The target is a TfoX/Sxy family protein from Rhodospirillales, possibly a single domain of it.

Target sequence: MARDKTSPLFPGVGPVTEQRLIAVGIGDLAALRKLGAAKAYQRLKFRYDKAVTLNALYGLEAVLLGCHWQAIPSARKDALKKAVRDSERDQGR

Starting binder: MKLFTEKEIKEIIKEADKILEKYSKEEEARKALIELGKDKYGAEYPYIEEVAENLADLLITYRGNKKVLIKAIKDFEKDLKDDEEFNN

All structures and effects on binding described here are computed predictions, not measurements.

## Round 1: Position 53

With Glu53 to Asp in helix 3, the binder appears to match its parent, the best design so far, in predicted binding. Glutamate rests against target Ala2 and Val16, whereas the shorter aspartate hydrogen-bonds to the backbone of target Met1. The trade seems even, and the parent stays.

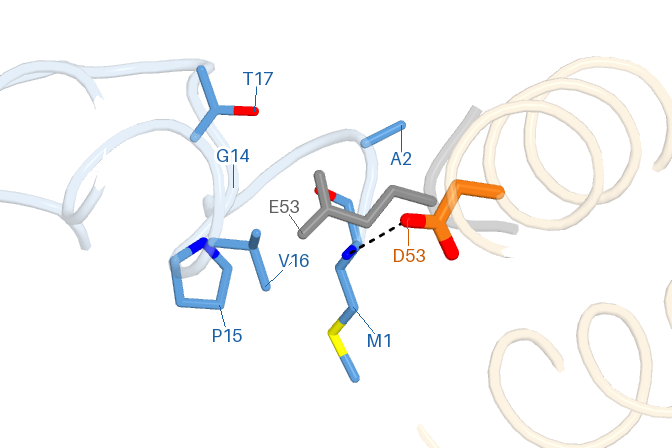
Glu53 to Asp near target Met1, Ala2 and Val16, with the old side chain gray, the new one orange and target residues blue. These views use one predicted model apiece and draw its polar contacts as dashes; a bond that most other predictions lack is treated as absent in the text.

## Round 2: Positions 57 and 79

Upon editing Asp57 to Thr and Asp79 to Asn, the complex is predicted to form far less readily. In the parent, Asp57 (helix 3) hydrogen-bonds to target His68 and Trp69, and Asp79 (helix 4) forms a salt bridge with target Lys77. The variant has no reliable pose and is dropped. Losing either charge could be responsible.

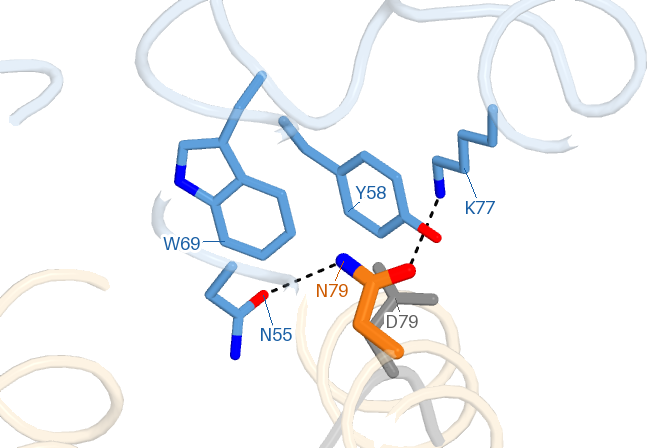
Asp79 to Asn, with target Asn55, Tyr58, Trp69 and Lys77.

## Round 3: Positions 50 and 80

Glu50 to Gly with Leu80 to Phe is a probable severe impairment. Glu50 (helix 3) hydrogen-bonds to target Thr53 and the backbone of Thr53 and Ala56, which glycine has no side chain to reach. Leu80 (helix 4) only grazes target Thr53 and Asn55. The variant cannot be placed with confidence, so blame is unresolved and the parent stays.

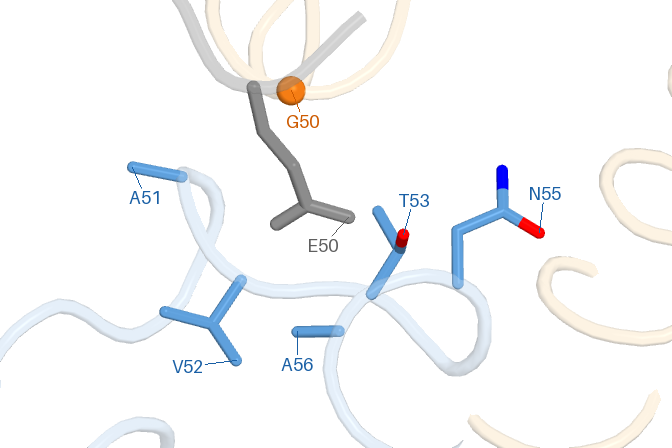
Glu50 to Gly, with target Thr53, Asn55 and Ala56.

## Round 4: Position 49

Were the binder to take on Glu49 to Leu in helix 3, the predicted result would be improved binding. Glutamate hardly reaches target Val16, but leucine packs against it, a natural pairing of nonpolar side chains. Binder Glu53 also gains hydrogen bonds to target Thr17, including its backbone. This design becomes the parent.

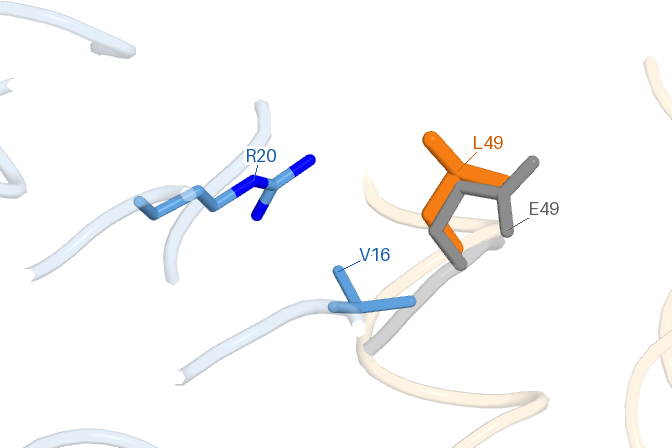
Glu49 to Leu, with target Val16 and Arg20.

## Round 5: Position 53

Carrying Glu53 to Lys, the modelled complex appears far less stable than the parent. Glutamate now nestles against target Gly14 and Val16, hydrogen-bonding to Thr17 and the backbone of Val16 and Thr17. Lysine merely brushes Val16. Backbone NH groups at a helix's start suit an acid, which probably explains the loss. The edit is discarded.

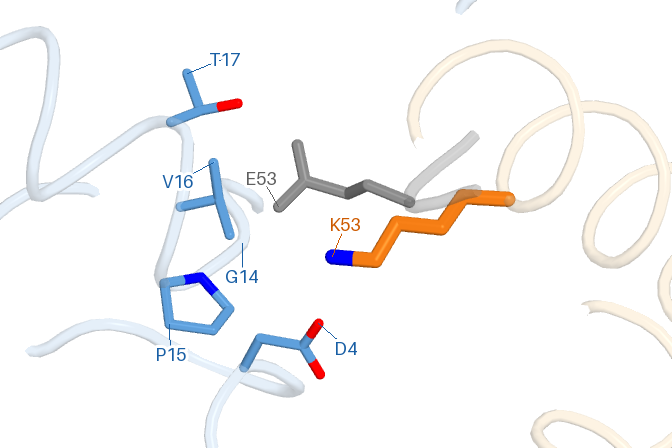
Glu53 to Lys, with target Gly14, Pro15, Val16 and Thr17.

## Round 6: Position 49

Against the parent, Leu49 to Phe likely loses on binding. Both side chains pack on target Val16, but binder Glu53 loses its own packing there and its bond to the target Thr17 backbone. The larger ring may disturb the neighboring fit. Leucine stays.

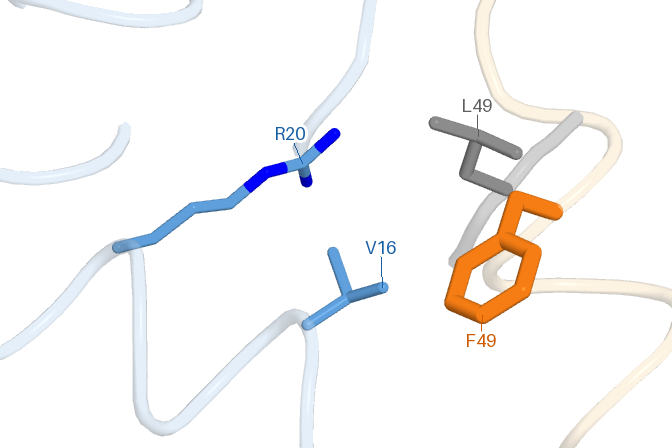
Leu49 to Phe, with target Val16 and Arg20.

## Round 7: Positions 27 and 44

With Glu27 to Lys in helix 2 and Glu44 to Tyr in a loop, the binder is predicted to underperform the parent badly. Neither position holds a steady target contact, before or after, so direct contacts do not explain this. Binder Glu50 and Glu53 do lose some of theirs, suggesting an indirect effect. Neither edit is kept.

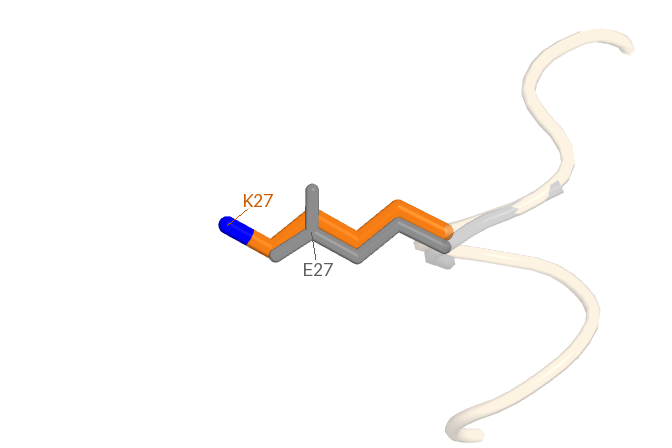
Glu27 to Lys, with the old binder laid onto the new pose and no target residue close enough to draw.

## Round 8: Position 83

Upon editing Asp83 to Tyr in helix 4, the complex is expected to form much less readily. Aspartate fits against target Thr53 and Leu54 and hydrogen-bonds to the Leu54 backbone. The variant yields no dependable pose, perhaps because the site needs a compact acceptor. Aspartate stays.

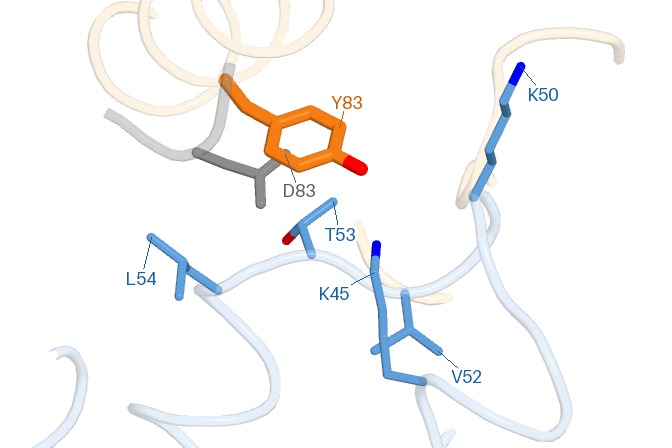
Asp83 to Tyr near target Thr53 and Leu54, with the variant laid onto the earlier design's pose.

## Round 9: Position 30

Arg30 to Val in helix 2 is a probable major impairment. Both residues lie against target Pro15, so the contacts leave the result unexplained. Valine is less favorable in helices, which might matter. The parent stays.

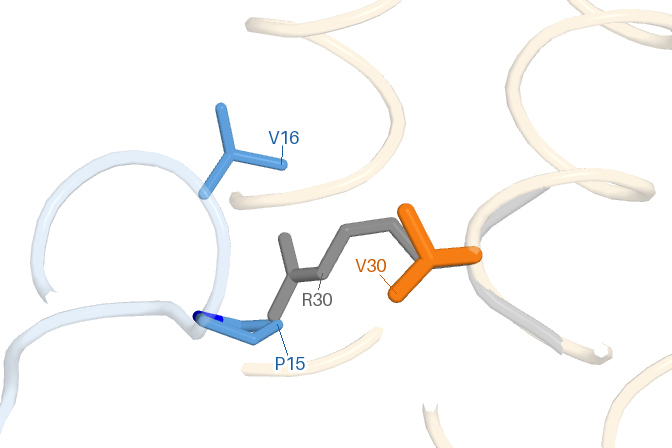
Arg30 to Val near target Pro15 and Val16, with the old binder laid onto the new pose.

## Round 10: Positions 34 and 50

Were the binder to take on Ile34 to Val and Glu50 to Asp, a large loss of binding would be expected. Position 34 (helix 2) lets go of target Pro15. Asp50 trades glutamate's packing and hydrogen bonds around target Thr53 for a salt bridge with target Arg20, and binder Glu53 loses contacts too. Either shortening could be responsible, and both are dropped.

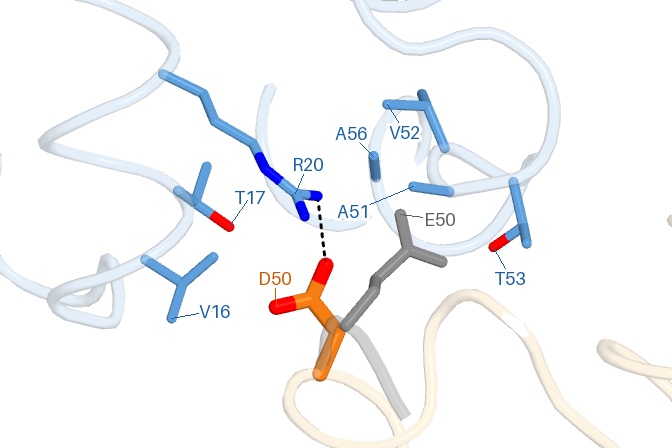
Glu50 to Asp, with target Arg20, Val52 and Thr53.

## Round 11: Positions 79 and 86

Carrying Asp79 to Asn and Phe86 to Glu, the complex appears far less stable in prediction. Asparagine lacks the charge that pairs with target Lys77. Glutamate replaces a ring in helix 4 that lies against target Leu54, Lys81, Val84 and Arg85, a patch likely to prefer nonpolar bulk. No trustworthy pose emerges, the effects cannot be separated, and the parent stays.

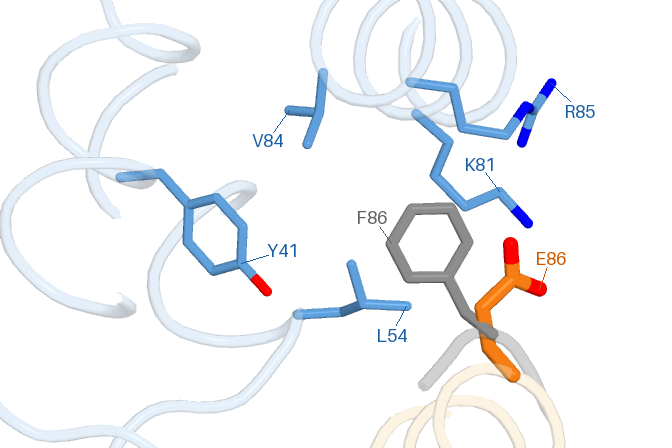
Phe86 to Glu, with target Leu54, Lys81, Val84 and Arg85.

## Round 12: Positions 53 and 79

Against the parent, Glu53 to Leu with Asp79 to Glu likely loses heavily on binding. Leu53 still touches target Val16 but cannot make glutamate's hydrogen bonds, while Glu79 retains the salt bridge to target Lys77. Position 53 is thus the likelier cause, though it is not isolated here. Both edits are dropped.

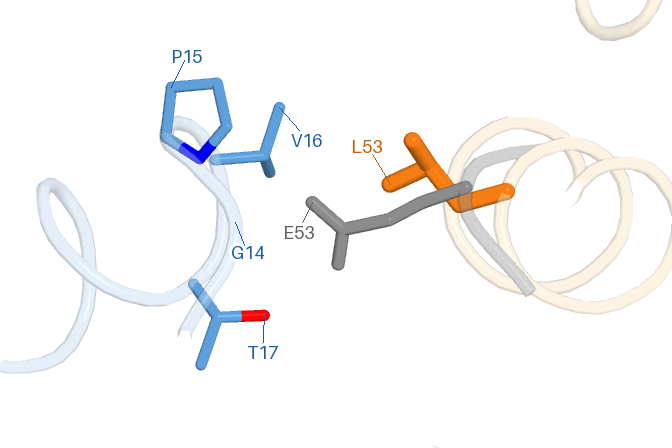
Glu53 to Leu, with target Gly14, Val16 and Thr17.

## Round 13: Positions 66 and 76

With Lys66 to Pro and Phe76 to Leu, both in helix 4, the binder is predicted to outbind the parent. Position 66 makes no steady target contact either way. Leu76 keeps phenylalanine's packing on target Trp69 but leaves Asn55, and binder Leu80 settles against target Thr53. Repacking or a stiffer backbone could each help. Both edits pass into the new parent.

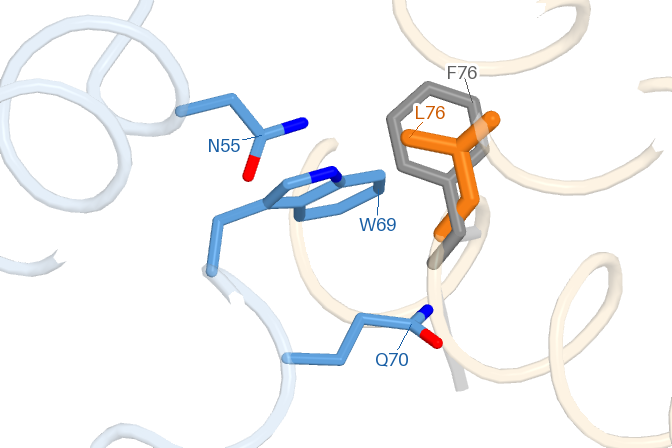
Phe76 to Leu, with target Asn55, Trp69 and Gln70.

## Round 14: Position 76

Upon editing Leu76 to Tyr, the complex is predicted to form about as readily. Tyrosine keeps the contact with target Trp69 and adds Asn55, while binder Glu50 slips off target Val52. This position seems to tolerate either a ring or an aliphatic chain. Leucine stays.

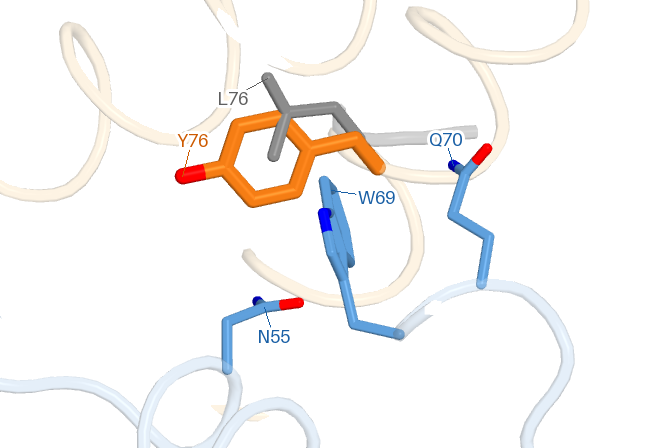
Leu76 to Tyr, with target Asn55, Trp69 and Gln70.

## Round 15: Position 47

Tyr47 to Pro, in the loop before helix 3, is a probable improvement. Proline packs on target Ala51 and Thr53 as tyrosine does, and binder Arg30 gains a contact with target Thr6. Proline may steady the loop while covering the same patch. This design becomes the parent.

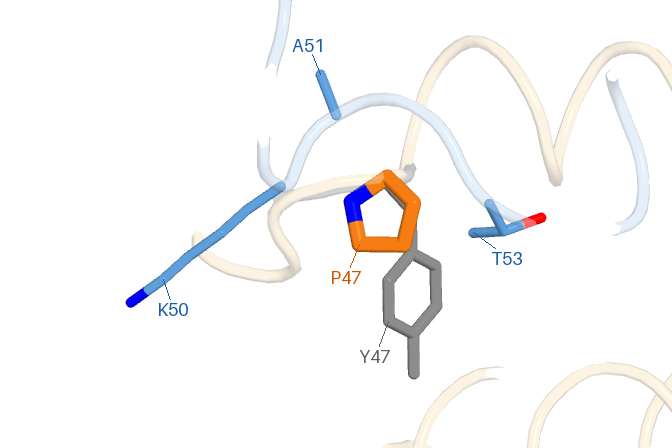
Tyr47 to Pro, with target Lys50, Ala51 and Thr53.

## Round 16: Position 83

Were the binder to take on Asp83 to Glu, the predicted result would be a large loss of binding. Glutamate preserves aspartate's contacts with target Thr53 and Leu54. However, binder Asp82 loses its hydrogen bond to target Tyr58 and salt bridge with Lys81, and binder Arg30 leaves target Thr6. The extra length may displace helix 4. Aspartate stays.

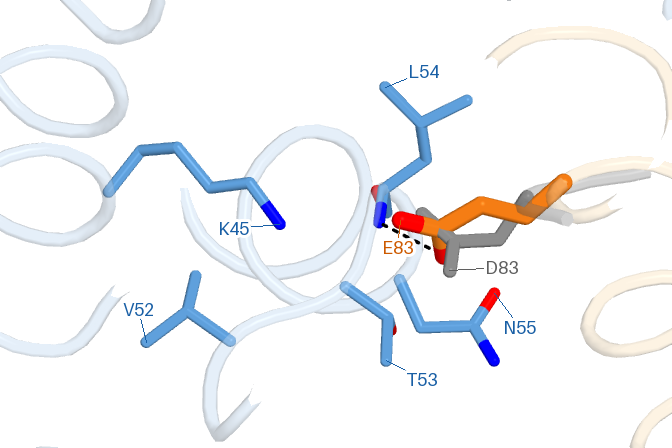
Asp83 to Glu, with target Thr53, Leu54 and Asn55.

## What the target wants

The best design comes from round 15. It carries Tyr47 to Pro, Glu49 to Leu, Lys66 to Pro and Phe76 to Leu, and is predicted to bind far better than the start.

Final binder: MKLFTEKEIKEIIKEADKILEKYSKEEEARKALIELGKDKYGAEYPPILEVAENLADLLITYRGNPKVLIKAIKDLEKDLKDDEEFNN

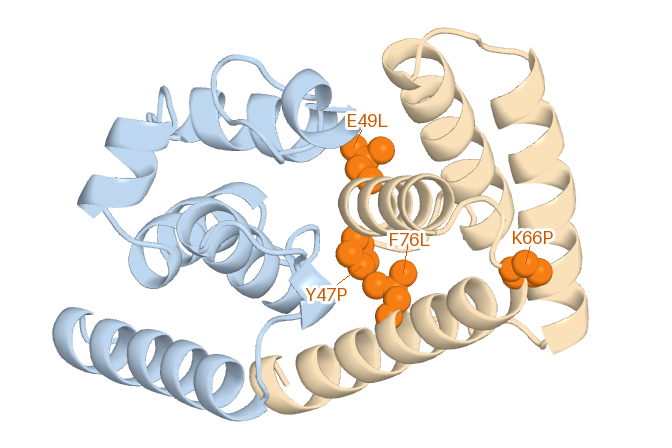
The final complex, with the target pale blue, the binder pale orange and side chains that differ from the start as orange spheres.

The predictions favor an interface carried by binder helices 3 and 4, with acids at polar sites. Glu53 meets the target backbone at Val16 and Thr17, and Asp83 meets it at Leu54. Glu50 engages target Thr53, Asp57 target His68 and Trp69, and Asp79 target Lys77, although these are edited only in pairs. Asp82, never edited, reaches target Tyr58 and Lys81.

Elsewhere they favor fitted nonpolar packing: Leu49 on target Val16, Pro47 on target Ala51 and Thr53, and leucine or tyrosine at 76 on target Trp69. Phe86 covers target Leu54 and Val84, but its contribution is not isolated.

They disfavor lysine and probably leucine at binder position 53, longer side chains at 83, phenylalanine in place of Leu49, and valine at 30. Even edits that preserve charge, or lie away from the target, can carry a large predicted cost.